Substitutions in a nanobody against a DUF2442 domain-containing protein

The target is a bacterial DUF2442 domain-containing protein, with this sequence: MLQITRVDIVDGQTLDIELSNGHLILFDTRHLPKTNHSYDVLRDLEVLPRPGTDGQNIFWRDGPRIALEEILQWLSIQQ

The starting nanobody, numbered sequentially along its chain: QVQLQESGGGLVQAGGSLRLSCAASGRTLDTYDVGWFRQAPGKEREFVATIFGRGGGTYYTDSVKGRFTISRDNAKNTVYLQMNSLKPDDTAVYYCAAVRALPGGILLVGAFKYWGQGTQVTVSS

Folding the sequences together gives this model.
């Protein structure tokens, strides 16, 4: 089963997400589409400094939660 | 489709600097994520840095952070990798790569589609 093994914020704006199969996903949080509600709170990273993970979600203390399934769905539209 | 050509490689002493260029033809790079990779002899190609398409966010691997800077010049349709404080371990063939940027700035590092032919960087001690 594919899982998130590590998540970090780099340079205050890029999520660095490592998966159990060795894939690296980078997320430039400053340019998230406004039509995707799962990303709304990430546009204000001043209050969300260190994410955590339980393997299936990325979450912030007192903040949002993004499922790995949402991340993978988003990647599936990449050419 | 986009065609990429690296330049700027060469021989440099440890502590020195080089600037690599990745010039594109066929399409403008301003809507592409562009990355640099490197491959030392006998090793797998490794990711070095990327600049996101529509916004200019950057990311660097730990081994180069603070020493390398990626930048974009849309007027010249070129992405640069400024490499400072070079070490012998930086010796490799450097490749630039591109993929069309997704809205919202998400990038799978394994999804780069277009690749240059590479430029050799050799750092002597």
């Amino acid at each position: 089963m594919l899982q998130i093994t590590r998540v970090d914020i780099v340079d205050g704006q890029t999520l660095d997400i490592e998966l159990s199969n060795g894939h690296l996903i980078l997320f430039d949080t400053r340019h998230l589409p406004k039509t995707n509600h799962s990303y709304d709170v990430l546009r204000d990273l001043e209050v969300l400094p260190r994410p955590g993970t339980d393997g299936q979600n990325i979450f912030w203390r007192d903040g949002p939660r993004i499922a790995l399934e949402e991340i993978l769905q988003w990647l599936s539209i990449q050419q | 489709q986009v065609q990429l050509q690296e330049s700027g490689g060469g021989l440099v002493q440890a502590g020195g600097s080089l600037r690599l260029s990745c010039a594109a033809s066929g399409r403008t790079l301003d809507t592409y994520d562009v990355g640099w990779f490197r491959q030392a002899p006998g090793k797998e190609r490794e990711f070095v840095a990327t600049i996101f398409g529509r916004g200019g966010g950057t990311y660097y691997t730990d081994s180069v952070k603070g020493r390398f800077t990626i930048s974009r010049d849309n007027a010249k349709n070129t992405v640069y990798l400024q490499m400072n404080s070079l070490k012998p371990d930086d010796t490799a063939v450097y490749y630039c790569a591109a993929v069309r940027a997704l809205p919202g700035g998400i990038l799978l590092v394994g999804a780069f589609k277009y690749w240059g032919q590479g430029t050799q960087v050799t750092v002597s001690s």

Every structure and binding outcome described here is a computational prediction, and none has been measured.

What does Y59I do in the nanobody's CDR2? Predicted affinity falls relative to the starting design, which remains the incumbent, or best design so far. Tyr59 rests against the target's Val10, Asp16 and Leu26 and hydrogen-bonds to Asp16. Isoleucine touches Val10, Thr14 and Leu26 but has no hydroxyl for that bond, a likely cost. Contacts also disappear elsewhere, between framework Phe47 and the target's Leu24 and Leu26, and between CDR3 Leu108 and the target's Leu75.

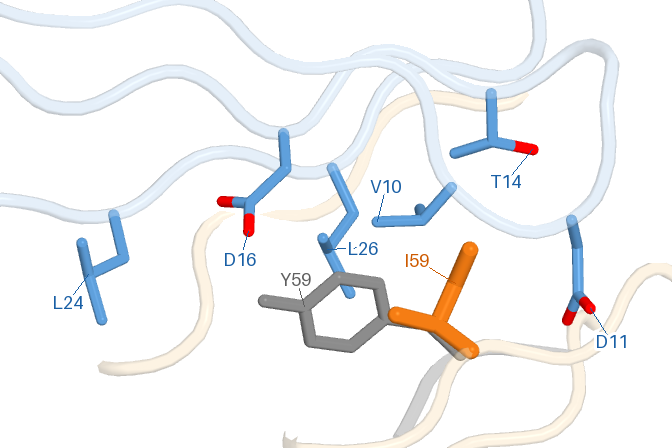
Y59I near the target's Val10, Asp16 and Leu26, with the old side chain gray, the new one orange and target residues blue. Here and below, any dashes link polar atoms that lie close in one sampled model; some don't hold up in repeat predictions, and the text doesn't count them.

How does L107A in CDR3 fare? This mutant is expected to be a much weaker binder and is dropped. Leu107 pairs backbone to backbone with the target's strand residue Leu26 and also leans on it. With alanine, the complex cannot be modelled reliably. Alanine could make the same backbone bond, so the larger side chain probably helps hold the pairing in place.

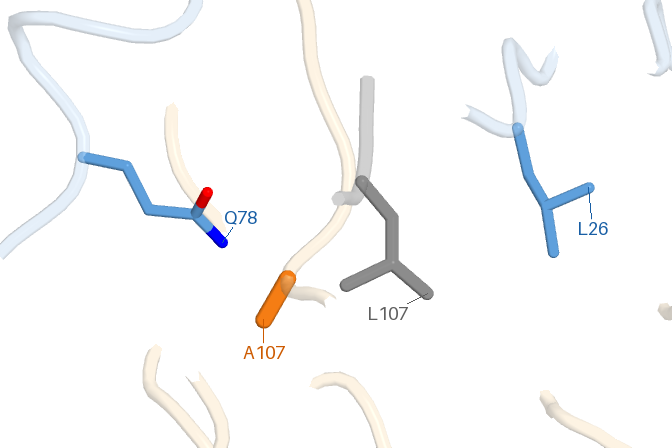
L107A laid onto the earlier design's pose, beside the target's Leu26 and Gln78.

What happens with G104L, in the same loop? Predicted affinity rises, and this mutant becomes the incumbent. Gly104 only grazes the target's Phe27, Asp28 and His31 to Pro33, whereas leucine settles against Thr35 and Trp74, plausibly covering nonpolar surface that glycine leaves open. In CDR2, the backbone of Gly55 also gains a hydrogen bond to the target's Arg30.

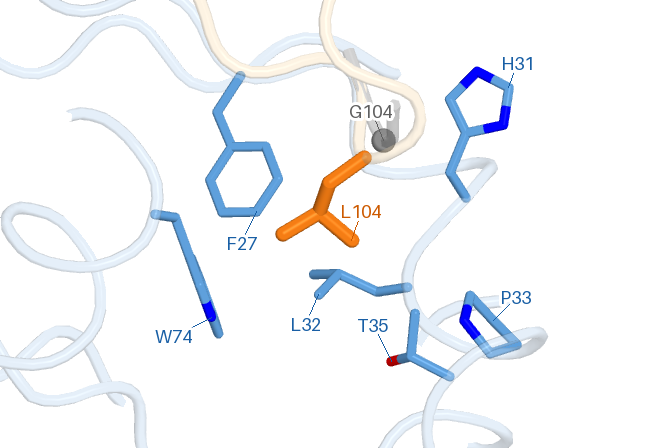
G104L with the target's Pro33, Thr35 and Trp74.

And if that position takes tyrosine, in L104Y? The mutant is expected to bind more weakly than the incumbent, so leucine stays. Tyrosine still meets the target's Trp74 but touches Pro33 in place of Thr35. A flexible aliphatic side chain may fit here better than a rigid ring with a polar tip.

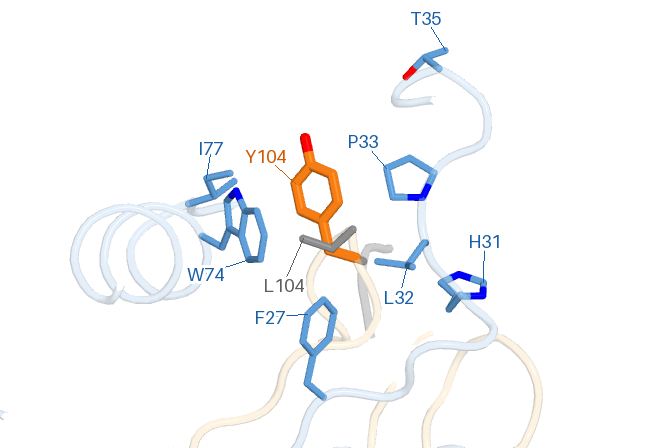
L104Y with the target's Pro33, Thr35 and Trp74.

What is the effect of D30S in CDR1? Predicted affinity is essentially unchanged, and the substitution is not kept. Neither aspartate nor serine makes a lasting contact with the target, which probably explains why removing the charge matters so little.

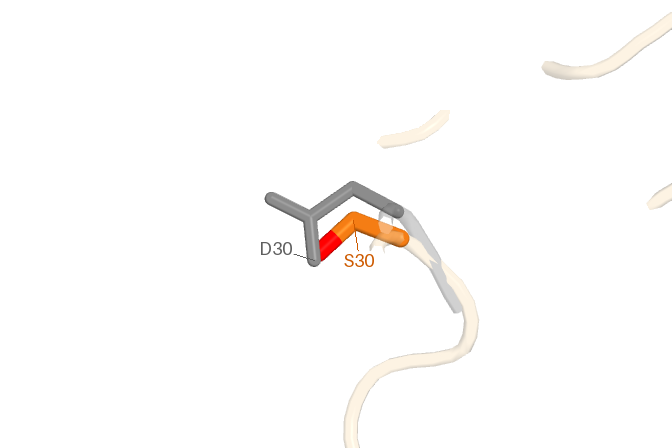
D30S, with no target residue close enough to be drawn.

How does L102Y in CDR3 compare? Predicted affinity falls, leaving the incumbent in place. Leu102 lies against the target's Ile77 and Gln78, just past a helix. Tyrosine keeps both and adds Trp74, so the contacts alone do not explain the decline.

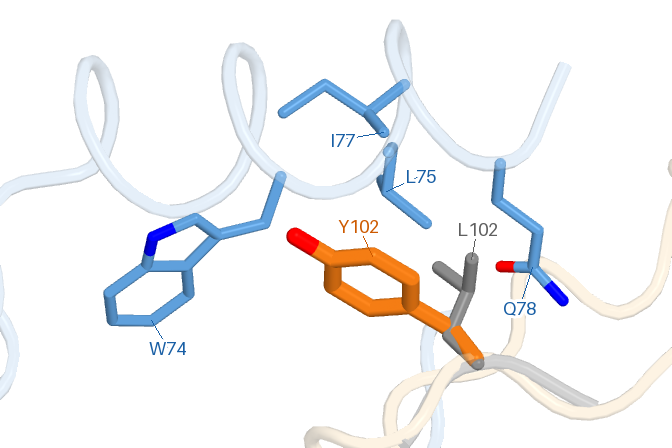
L102Y beside the target's Trp74, Ile77 and Gln78.

What comes of A111Y, farther along CDR3? A much weaker binder is expected, and alanine is retained. Ala111 just brushes the target's Gln78, and tyrosine does no more than brush Gln79. So small a shift cannot account for the result, though the large ring might disturb the loop's own shape.

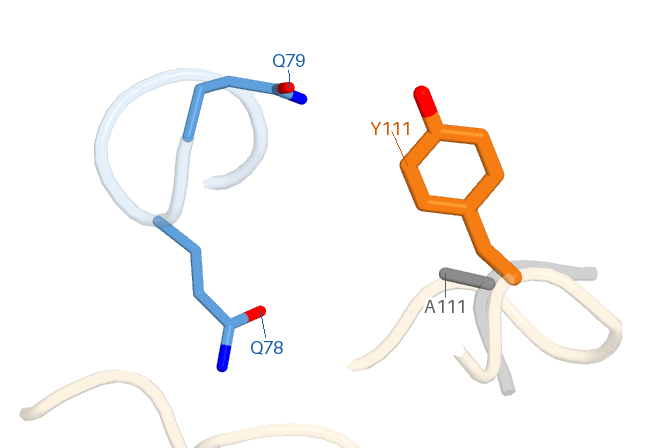
A111Y near the target's Gln78 and Gln79.

What does the CDR3 substitution I106W do? Predicted affinity stays about level, so the incumbent keeps isoleucine. Ile106 sits among the target's Ile25, Phe27, Ile71, Trp74 and Leu75, a hydrophobic pocket between strand and helix. Tryptophan holds on to Ile25, Phe27 and Ile71 while trading Trp74 and Leu75 for Ile17 and Ile66. In CDR2, Gly57 gains a backbone hydrogen bond to the target's Asp28, and Tyr59 reaches Thr14. Gains and losses seem to cancel.

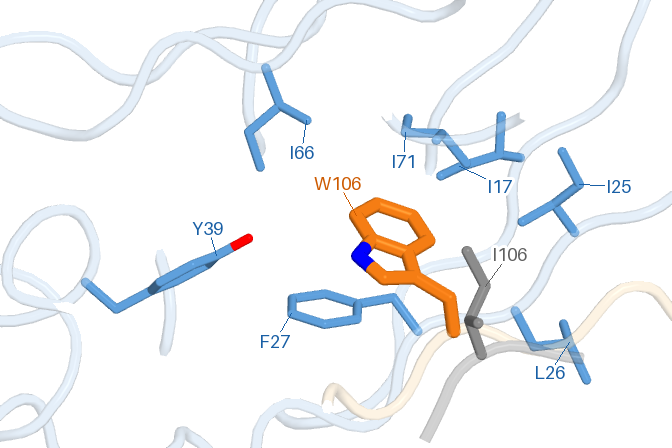
I106W among the target's Ile17, Ile25, Phe27, Ile66 and Ile71.

How does F52K in CDR2 turn out? Predicted affinity falls sharply, and the mutant is set aside. Phe52 covers the target's Thr14, Leu26 and Asp28, while the lysine version yields no trustworthy binding arrangement. Lysine could in principle pair with Asp28, but that apparently cannot make up for losing a flat, nonpolar ring over Leu26.

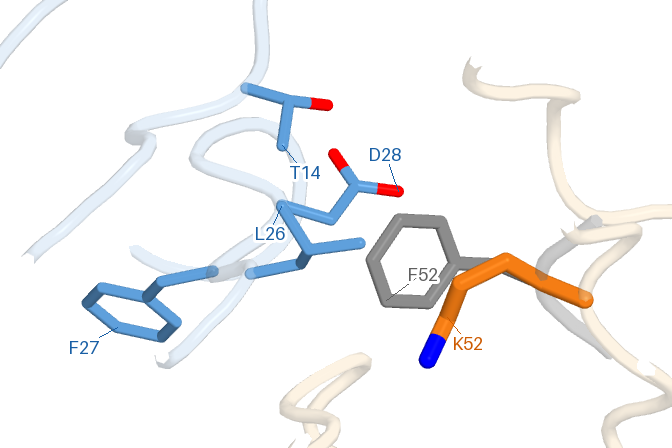
F52K beside the target's Thr14, Leu26 and Asp28.

What about V109Y in CDR3? The mutant is expected to bind far more weakly and is not carried forward. Val109 hydrogen-bonds backbone to backbone with the target's Leu24 and nestles against Leu24 and Leu26. With tyrosine, the nanobody's placement becomes uncertain. Valine is compact and suits strand geometry, whereas the ring may crowd the pairing.

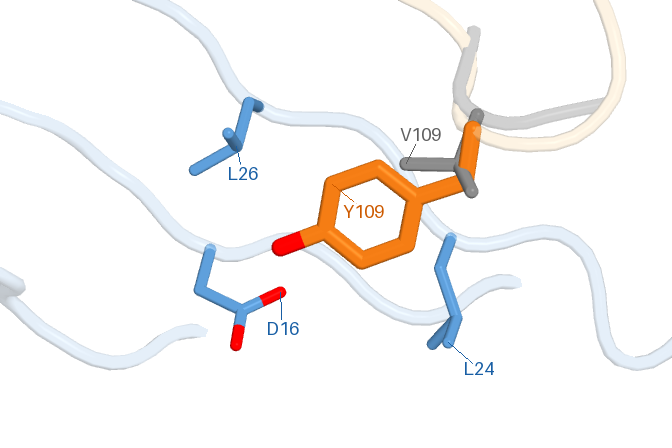
V109Y with the target's Asp16, Leu24 and Leu26.

Where does Y59K in CDR2 lead? Predicted affinity drops steeply, so tyrosine remains. In the incumbent, Tyr59 contacts the target's Val10, Asp16, Leu24 and Leu26 and hydrogen-bonds to Asp16. No dependable complex emerges with lysine. Although its charge complements Asp16, it is probably a poor cover for the surrounding hydrophobic residues.

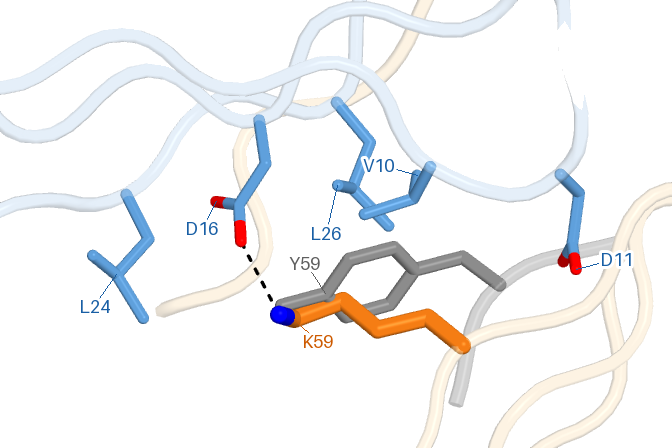
Y59K near the target's Val10, Asp16, Leu24 and Leu26.

What does L108A do in CDR3? A far weaker binder is expected, and the incumbent stands. Leu108 lies against the target's His23 and Leu75, with its backbone hydrogen-bonded to Gln78. The alanine mutant cannot be placed with any certainty, perhaps because a methyl group is too short to bridge the target's strand and helix.

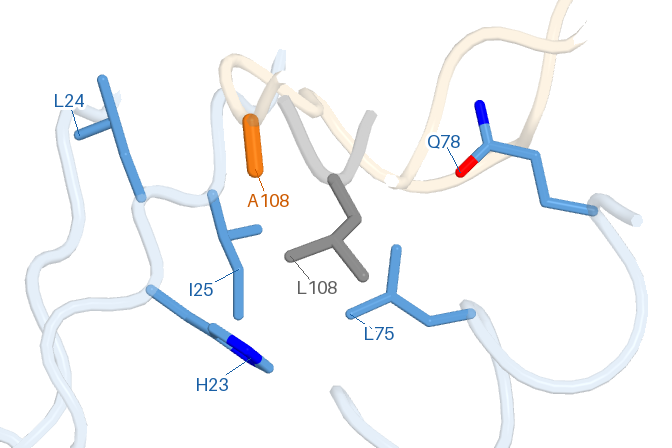
L108A laid onto the earlier design's pose, near the target's His23, Leu75 and Gln78.

How does G57R in CDR2 fare? This mutant is expected to be a stronger binder and takes over as the incumbent, carrying Leu104 with it. Gly57 hardly reaches the target's Asp28 and Arg30. Arginine extends along both and along Gln13, forming a hydrogen bond to Gln13 and a salt bridge with Asp28. These gains seem to outweigh the nearby positive charge of Arg30. The nanobody's Lys65 also picks up a salt bridge with the target's Asp11.

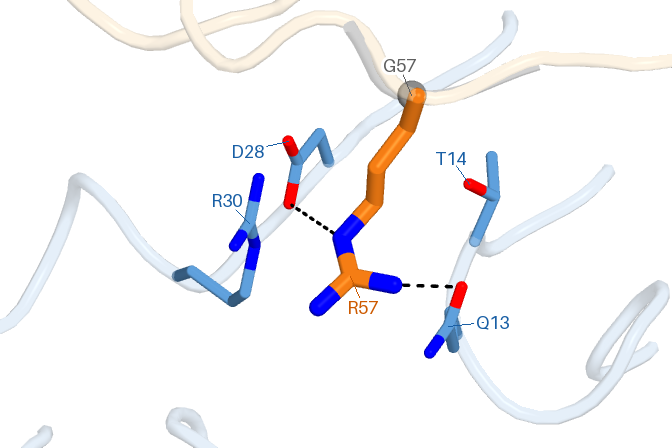
G57R with the target's Gln13, Asp28 and Arg30.

What happens with L102N in CDR3? Predicted affinity rises, and Asn102 joins Arg57 and Leu104 in the incumbent. Leucine here rests on the target's Leu75, Ile77 and Gln78, whereas asparagine hydrogen-bonds to the backbone of Trp74 and Ile77. Its small amide plausibly satisfies backbone groups exposed at the end of the helix. Next door, Pro103 gains contact with the target's Ile77, and Leu104 with Pro33.

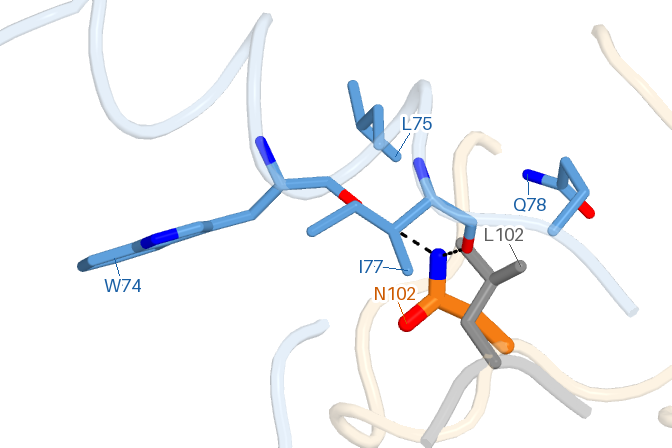
L102N beside the target's Trp74, Leu75, Ile77 and Gln78.

And N102H at the same position? The mutant is expected to be a weaker binder, so asparagine is kept. Histidine retains the hydrogen bond to the target's Trp74 backbone and presses against Trp74 and Leu75, but loses the bond to Ile77. Pro103 also parts from the target's Ile77, and Ile106 from Ile25. Taken with leucine and tyrosine, this suggests that well-placed hydrogen bonds matter more here than bulk.

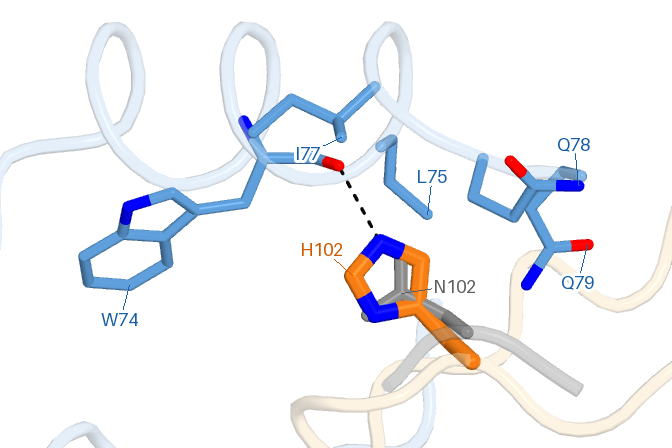
N102H beside the target's Trp74, Leu75 and Ile77.

What is the effect of R57W in CDR2? Predicted affinity falls a long way, and arginine stays. Tryptophan still touches the target's Gln13 and Arg30 but gives up the hydrogen bond to Gln13 and the contact with Asp28. In CDR3, Leu104 loses the target's Pro33. Although the like-charge pairing with Arg30 is gone, this polar patch appears to prefer a flexible hydrogen-bond donor to a bulky ring.

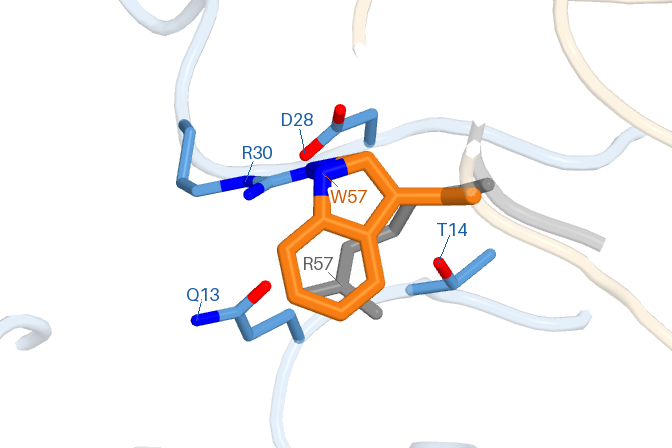
R57W with the target's Gln13, Asp28 and Arg30.

How does L108G in CDR3 compare? Much weaker binding is predicted, and the substitution is discarded. In this incumbent Leu108 contacts the target's His23, while glycine leaves the complex without a convincing model. As with alanine, lost side-chain packing is a likely cause, and glycine may also loosen the stretch that pairs with the target's strand.

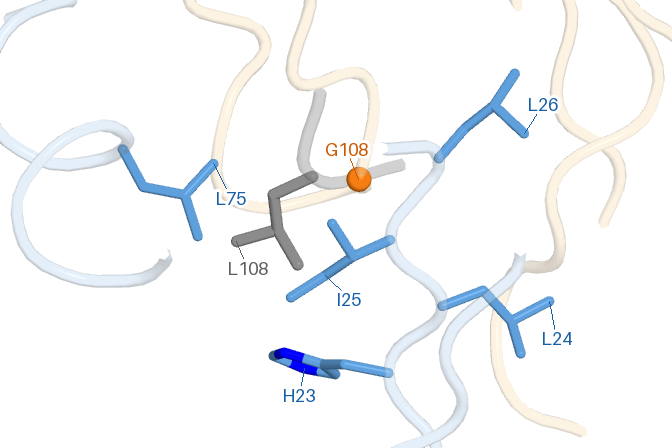
L108G near the target's His23, Leu24 and Leu75.

What comes of Y59L in CDR2? Predicted affinity falls heavily, and the incumbent is unchanged. Leucine keeps the target's Val10 and Leu26 but loses both the contact and the hydrogen bond with Asp16. Arg57 gains a hydrogen bond to the target's Asp11 backbone yet leaves Arg30, while Phe47 loses the target's Leu24 and Arg54 no longer rests on His31. Alongside isoleucine and lysine, this suggests that the site needs tyrosine's combination of ring and hydroxyl.

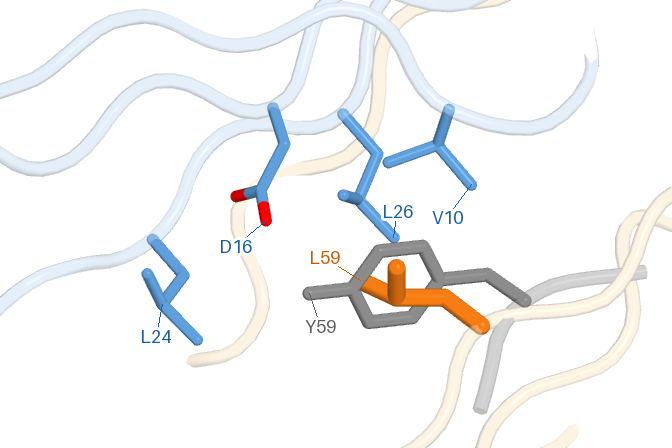
Y59L near the target's Val10, Asp16 and Leu26.

Which design is best overall? The one carrying G57R, L102N and G104L is expected to be a much stronger binder than the starting nanobody, and its interface is modelled with confidence.

Its sequence is: QVQLQESGGGLVQAGGSLRLSCAASGRTLDTYDVGWFRQAPGKEREFVATIFGRGGRTYYTDSVKGRFTISRDNAKNTVYLQMNSLKPDDTAVYYCAAVRANPLGILLVGAFKYWGQGTQVTVSS

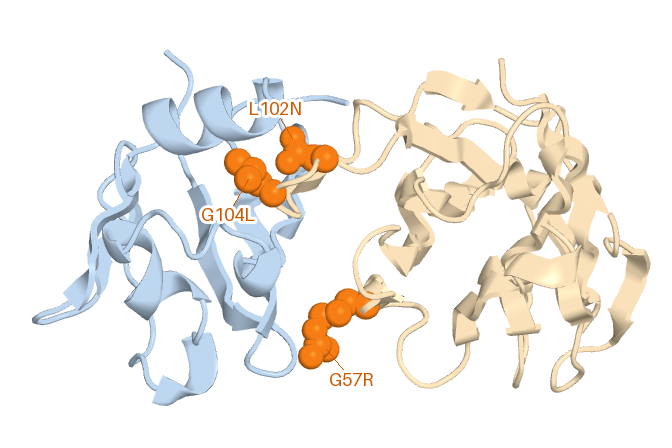
The whole final complex, with the target pale blue, the nanobody pale orange and the side chains that differ from the start as orange spheres.

What does this target want from a binder? The predictions favor a CDR3 whose Gly105, Leu107 and Val109 pair through their backbones with the target's Asp28, Leu26 and Leu24. They favor leucine at 107 and 108, compact valine at 109, and a hydrophobic side chain at 106, where isoleucine and tryptophan do about equally well in the pocket by Ile25 and Phe27. Near the target's Trp74, leucine at 104 supplies nonpolar packing and asparagine at 102 bonds to the backbone.

Outside CDR3, the models favor the rings of Phe47, Phe52 and Tyr59 around the target's Leu26, with the tyrosine hydroxyl reaching Asp16. Arginine at 57 suits the polar patch at Gln13 and Asp28, and Arg54 adds a backbone bond to His31. The predictions argue against shrinking 107 or 108, putting lysine at 52 or 59, using aliphatic side chains at 59, and placing the aromatic residues tried at 57, 102, 104, 109 or 111.